A helical surface that mixes greasy and charged side chains poses a chemical problem: a binder has to cover the hydrocarbon without burying charges that lack a partner. The site here, on an archaeal HTH domain-containing protein, presented leucines and isoleucines alongside acidic residues and an arginine. All structures and effects were obtained by computation, not by experiment.

Target sequence: MNKFEERIDQIELTLEVLLRLIAKSPSSAIANFVQEGLTGRKRDVLSLISKDVNTQDALSKKLDVSGSAVRKYIAECNMAFREFLSMEKSEVELITSPGRGEGWKPTMIGKIILSIKESEQA

Starting minibinder: MSSSRKIKQAVKPVLKKLLDIASDDDGIKKKARMIEFKVENGYDIEELAEELRELLEELREIRRRNDDDDDEEEE

Backbone model:
């Protein structure tokens, strides 16, 4: 697959995710997912990442857990999101690793979910 | 309400990426710019969803035409 096709594939996937989020937006489903699906350690990890505490070492220290536990919590966030959207593709992520030593970062979609999480009080 | 607004604002970066890499296909660029305009002018999320669905189908159709030409040599 060439570079142009990879970019188109990513745009198509993102549009599909947005359409599924839009379909859920007339109800409380997104707010309920944020409040009830992203709780406990998932909520803690997401809150820290949104504040740029995002390396495995920094997260391990702040949460007082192992590095493997950090990876587990992030995988659980992504899995919960895929289950919420009824999508199986592993490219559907709230949080991604952009490369060696760069720490965890929210995806474009992850930024939307984090923004909704912060404004659910409104 | 606030979820709808946040989702609508995420549409613009996706459209900008598409405009950056789109071919000279006037239909795709024109539709993307129209959707961008509607987001900026507060159109409701259900109308935007219909427009986005149409854009997605146009992208998939272009892919199918290119694949058919390459694989089956039909055109």

The 75-residue binder met the target through its first and third helices. Each mutant was built on and compared with the reference, the best design up to that point.

## Mutant 1: V11I+P13G

The V11I+P13G variant showed improved predicted binding and became the reference. In the binder's first helix, Val11 had grazed target Leu18, and the longer isoleucine also brushed Ile22. Pro13 had rested against target Met108, which glycine hardly reached. Elsewhere, binder Ala10 and Val14 gained contacts with target Leu18 and Ile11, respectively. Removing a proline may have let the helix settle closer, but neither substitution was tested alone.

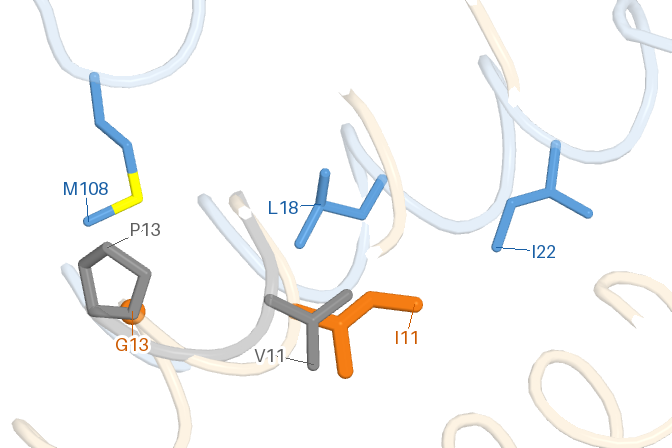
V11I+P13G near target Leu18, Ile22 and Met108, with old side chains gray, new ones orange and target residues blue. In every panel, a dashed line is a polar contact in that particular model; some don't hold up in repeat predictions, and the text doesn't count them.

## Mutant 2: I21M+I45L

With I21M+I45L, predicted engagement likely remained steady, and the reference stood. Binder Met21 covered the same target patch as isoleucine (Phe4, Arg7, Ile8 and Ile11), while Leu45, in the third helix, still met target Ile22. These like-for-like exchanges appeared tolerable, even though the salt bridge from binder Asp20 to target Arg7 was lost.

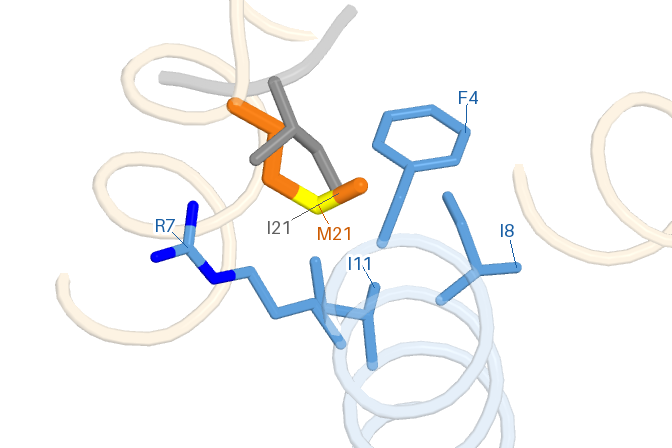
I21M beside target Phe4, Arg7, Ile8 and Ile11.

## Mutant 3: M1P+S3I

In silico, the affinity of M1P+S3I improved over the reference, and both substitutions were carried forward. Binder position 1, in a loop, made no lasting contact as either residue. At the start of the first helix, Ser3 had only skimmed target Ile30 and Ile116, whereas isoleucine nestled against both. Added hydrophobic burial was the plausible explanation, although a contribution from the proline could not be excluded.

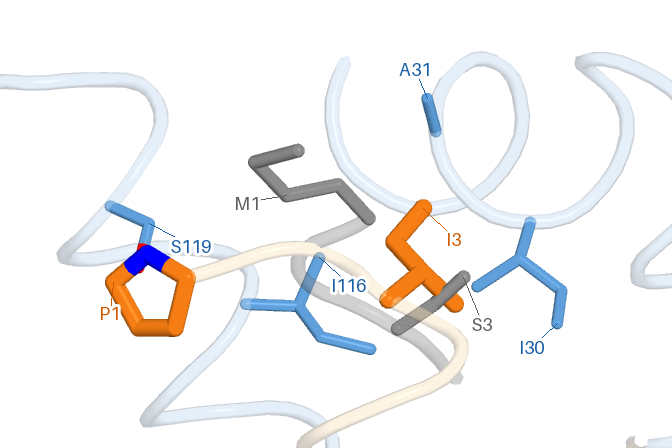
M1P+S3I, with target Ile30, Ala31, Ile116 and Ser119.

## Mutant 4: R60K+R63H

The R60K+R63H variant showed reduced predicted binding and was dropped. In the binder's third helix, Arg63 had lain against target Ile8 and formed salt bridges with Asp9 and Glu12. Histidine, shorter and mostly neutral, met Phe4 instead, and the pose shifted. Binder Lys60 paired with target Asp9, where Arg60 had merely grazed Glu12, but this apparently did not compensate.

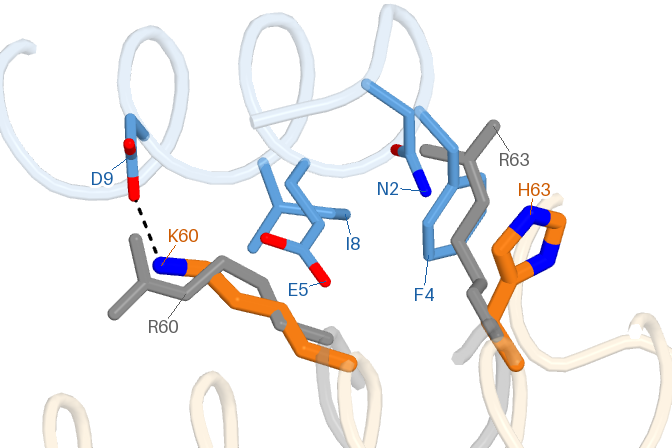
R60K+R63H near target Phe4, Glu5, Ile8 and Asp9, with the old binder overlaid on the new pose.

## Mutant 5: K17L+R63H

Predicted engagement likely faded with K17L+R63H, which was set aside. Binder Lys17, in the first helix, had lain along target Ile11 and Met108, but leucine found no steady partner despite being more hydrophobic. Binder His63 again gave up the salt bridges for target Phe4, and the pose again moved. The repetition cast suspicion on the loss of arginine without isolating it.

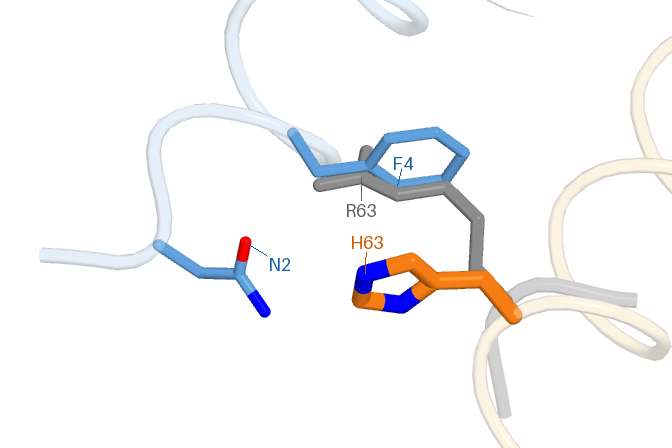
R63H near target Asn2 and Phe4, with the old binder overlaid on the new pose.

## Mutant 6: I3V+L59M

In silico, the affinity of I3V+L59M declined relative to the reference, which was kept. Binder Val3 still touched target Ile30 and Ile116, and Met59, like leucine, leaned on target Glu12 from the third helix. The unchanged partners did not explain the decline, though valine may have buried less surface.

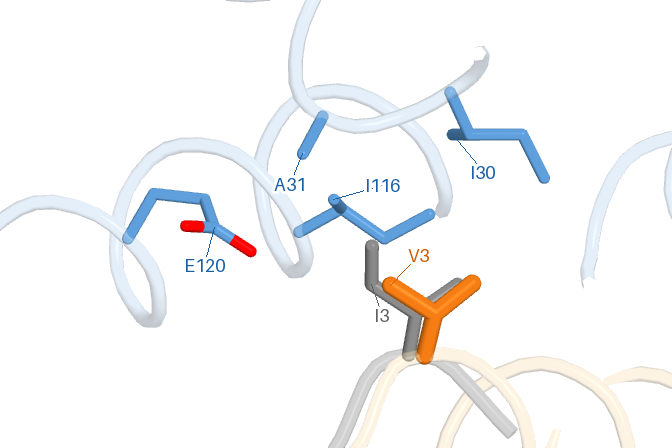
I3V among target Ile30, Ala31, Ile116 and Glu120.

## Mutant 7: I7F+L56Y

The I7F+L56Y variant showed essentially unchanged predicted binding and was not adopted. Binder Phe7 kept isoleucine's contacts with target Leu21 and Ile22 and extended to Ser25 and Ile112. Binder Tyr56 kept leucine's contacts with target Glu12 and Leu15, reached Leu19 and hydrogen-bonded to Glu16. However, binder Ile3 left target Ile30, and binder Lys6 lost its hydrogen bond to target Ser115, so gains and losses may have cancelled.

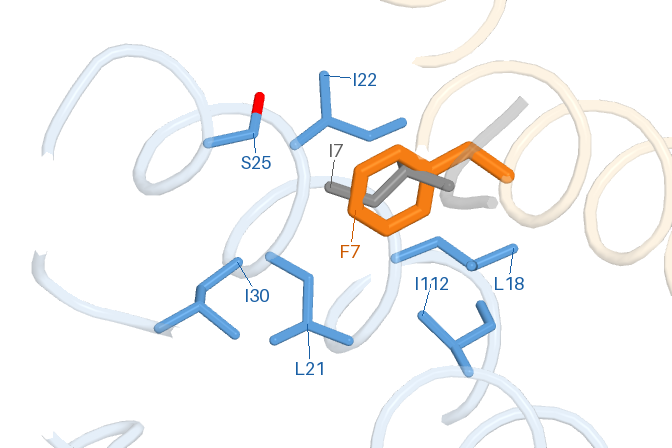
I7F among target Leu18, Leu21, Ile22, Ser25, Ile30 and Ile112.

## Mutant 8: A10V+A49R

Modelled engagement likely weakened with A10V+A49R, and the reference stayed. Binder Ala10 had fitted against target Leu18 and Ile112, and valine added Met108. In the third helix, Ala49 had touched target Ile22, whereas arginine met Leu19 and paired with Glu16, close to the like charge of target Arg20. The pose shifted, perhaps through crowding or repulsion.

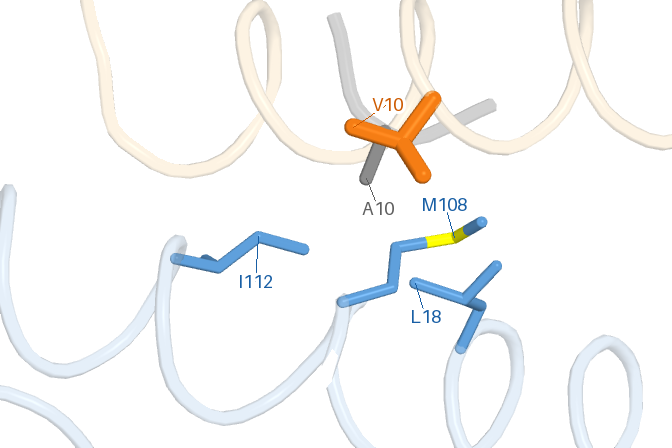
A10V against target Leu18, Met108 and Ile112.

## Mutant 9: R60Y+R63Q

In silico, the affinity of R60Y+R63Q fell far below the reference, and it was discarded. Binder Tyr60, like the arginine before it, made only glancing contact, now with target Glu5 and Ile8. Binder Gln63 met target Phe4 and, being neutral, could not replace the salt bridges to Asp9 and Glu12. Removing both positive charges probably left this acidic patch poorly matched.

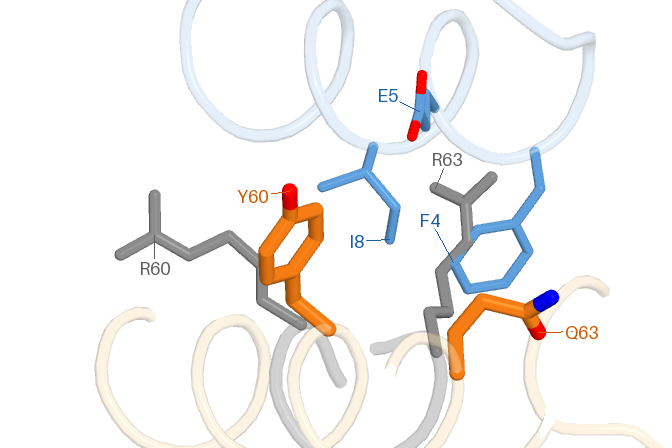
R60Y+R63Q near target Phe4, Glu5 and Ile8, with the old binder overlaid on the new pose.

## Mutant 10: A10S+V14I

The A10S+V14I variant showed sharply reduced predicted binding and was dropped. Binder Ser10 kept target Leu18 but exchanged Ile112 for Met108, bringing a hydroxyl into greasy surroundings. Binder Val14 had sat against target Ile11, Thr14 and Leu15, and isoleucine traded Ile11 for Leu18. Binder Lys6 also lost its hydrogen bond. The middle of the first helix seemed sensitive to small changes in polarity or size.

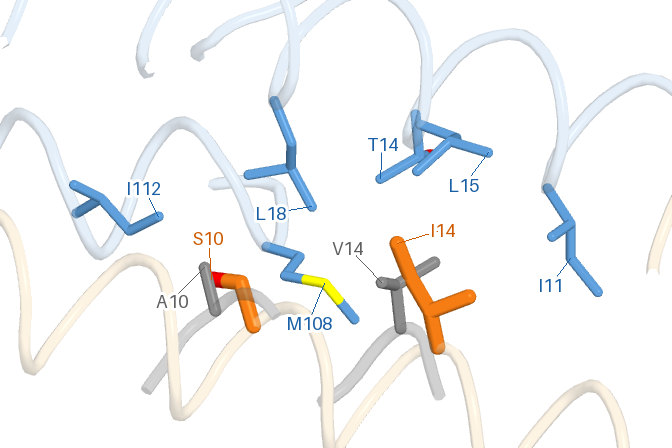
A10S+V14I facing target Ile11, Thr14, Leu15, Leu18, Met108 and Ile112.

## Mutant 11: K6T+I21L

Predicted engagement likely faded steeply with K6T+I21L, which was not kept. Binder Lys6 had hydrogen-bonded to target Ser115 and lain along Ile116, but the short threonine touched only Ile112. Binder Leu21 retained isoleucine's partners and added target Phe4. Since methionine had been tolerated at position 21, lost reach at position 6 was the likelier cause, though unproven.

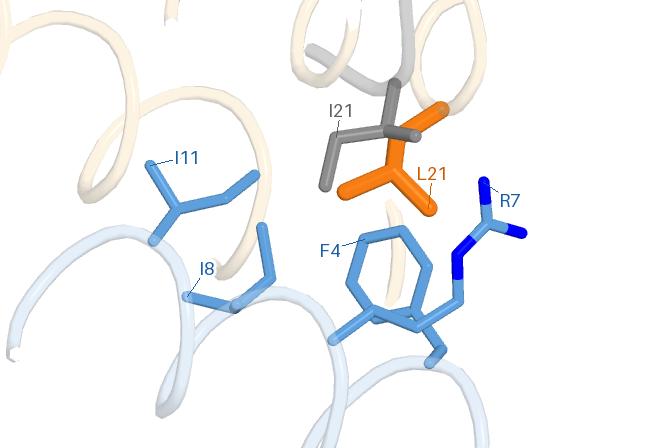
I21L beside target Phe4, Arg7, Ile8 and Ile11.

## Mutant 12: I45L+R63E

In silico, the affinity of I45L+R63E dropped far below the reference, which remained in place. Binder Leu45 moved from target Ile22 to Leu19. Binder Glu63 abandoned target Asp9 and Glu12 for Phe4, although binder Arg60 picked up Asp9. I45L had appeared harmless in mutant 2, so reversing the charge beside an acidic patch was probably the main liability.

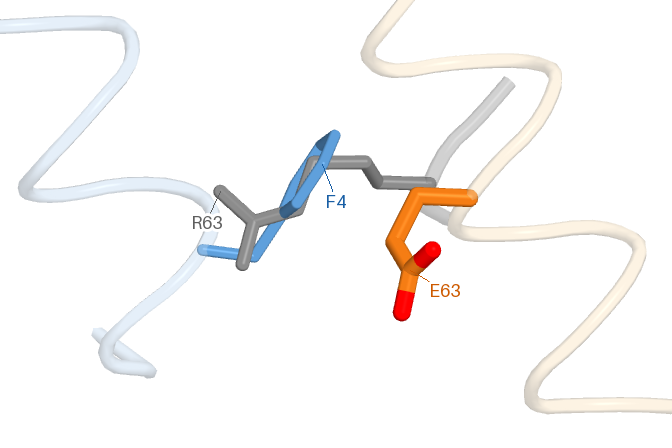
R63E near target Phe4, with the old binder overlaid on the new pose.

## Mutant 13: K6F+I21V

The K6F+I21V variant showed about the same predicted binding, leaving the reference unchanged. Binder Phe6 lacked lysine's hydrogen bond but still covered target Ser115 and Ile116, and reached Ser119. Binder Val21 kept target Arg7 and Ile8 while trading Ile11 for Phe4. Set beside the threonine result, this suggested that coverage at position 6 mattered more than charge.

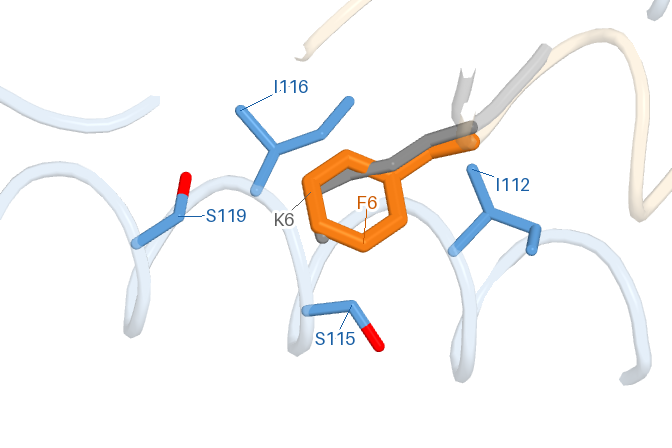
K6F along target Ile112, Ser115, Ile116 and Ser119.

## Mutant 14: G13K+L59K

Computed engagement likely diminished with G13K+L59K, and it was set aside. Binder Lys13 restored the contact with target Met108 that glycine had largely lacked, and Lys59 added a salt bridge to leucine's former neighbour, target Glu12. Yet binder Lys17 left target Ile11, and binder Arg63 no longer lay snugly against target Ile8 and Glu12. The new lysines may have displaced useful contacts.

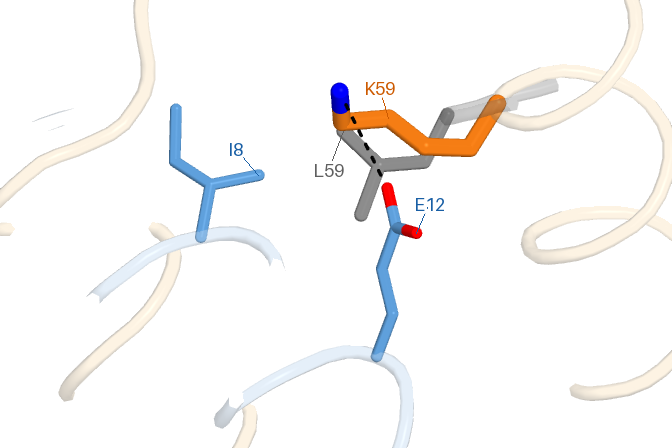
L59K beside target Ile8 and Glu12.

## Mutant 15: K6F+I21T

In silico, the affinity of K6F+I21T was on par with the reference, which was retained. Binder Phe6 again spanned target Ser115, Ile116 and Ser119, and Thr21 met target Phe4, Arg7 and Ile8, just as valine had. The similar outcomes of mutants 13 and 15 implied that position 21 could accept some polarity.

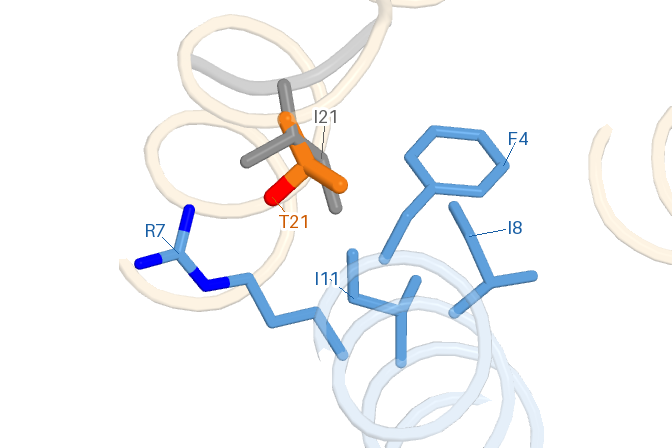
I21T beside target Phe4, Arg7, Ile8 and Ile11.

## Mutant 16: V14Y+L52H

The V14Y+L52H variant showed greatly reduced predicted binding and was discarded. Binder Tyr14 kept valine's partners and added target Met108. In the third helix, His52 spread from leucine's partner, target Leu19, onto Glu12, Leu15 and Glu16. The pose shifted, however, and binder Lys6, Ala10 and Lys17 lost contacts. The rings were probably too bulky or too polar for the centre of the interface.

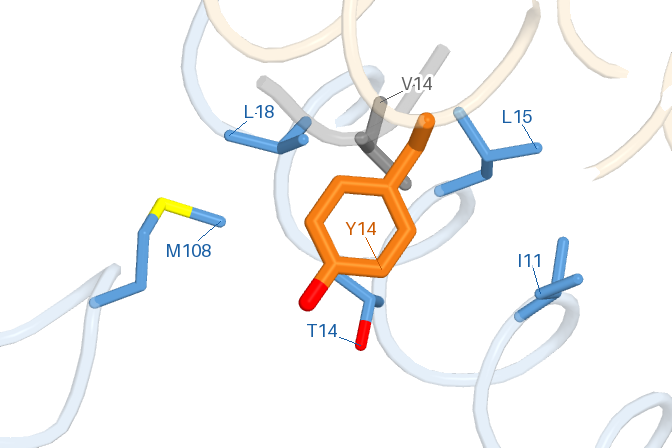
V14Y among target Ile11, Thr14, Leu15, Leu18 and Met108.

## What the predictions favored

The best design was mutant 3, which carried M1P+S3I+V11I+P13G. Its predicted binding was far better than that of the starting design, and its interface was modelled with confidence.

Final sequence: PSISRKIKQAIKGVLKKLLDIASDDDGIKKKARMIEFKVENGYDIEELAEELRELLEELREIRRRNDDDDDEEEE

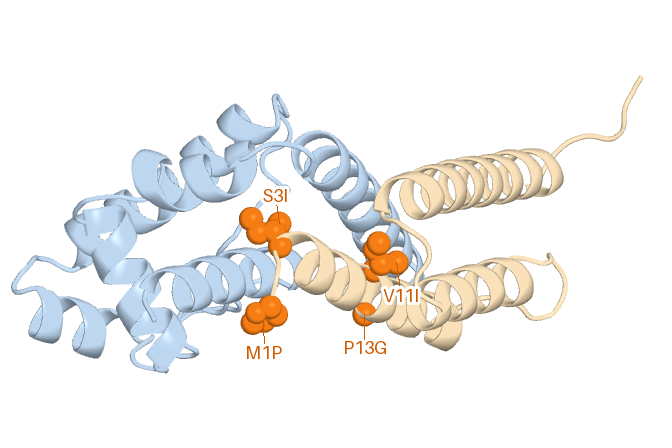
The final complex, with the target pale blue, the binder pale orange and side chains that differ from the start as orange spheres.

Because substitutions came in pairs, preferences at single positions remained inferences. Along the binder's first helix, the predictions favored isoleucine at position 3 against target Ile30 and Ile116, a long or aromatic side chain at 6 over Ser115 and Ile116, and a hydrophobe at 7 against Leu21 and Ile22. Small, nonpolar Ala10 and Val14 suited the centre, with Lys17 lying along target Ile11 and Met108. Binder position 21 was comparatively permissive.

On the third helix, the favored design placed binder Ile45, Ala49 and Leu52 over target Ile22 and Leu19, and binder Leu56 and Leu59 against target Glu12. It also kept binder Arg63 for the acidic target residues Asp9 and Glu12, and every mutant lacking that arginine was predicted to bind less well. The changes to avoid were removing or reversing that charge, shortening position 6 to threonine, and adding bulk or polarity at positions 10, 14, 49 and 52, even when doing so created new contacts.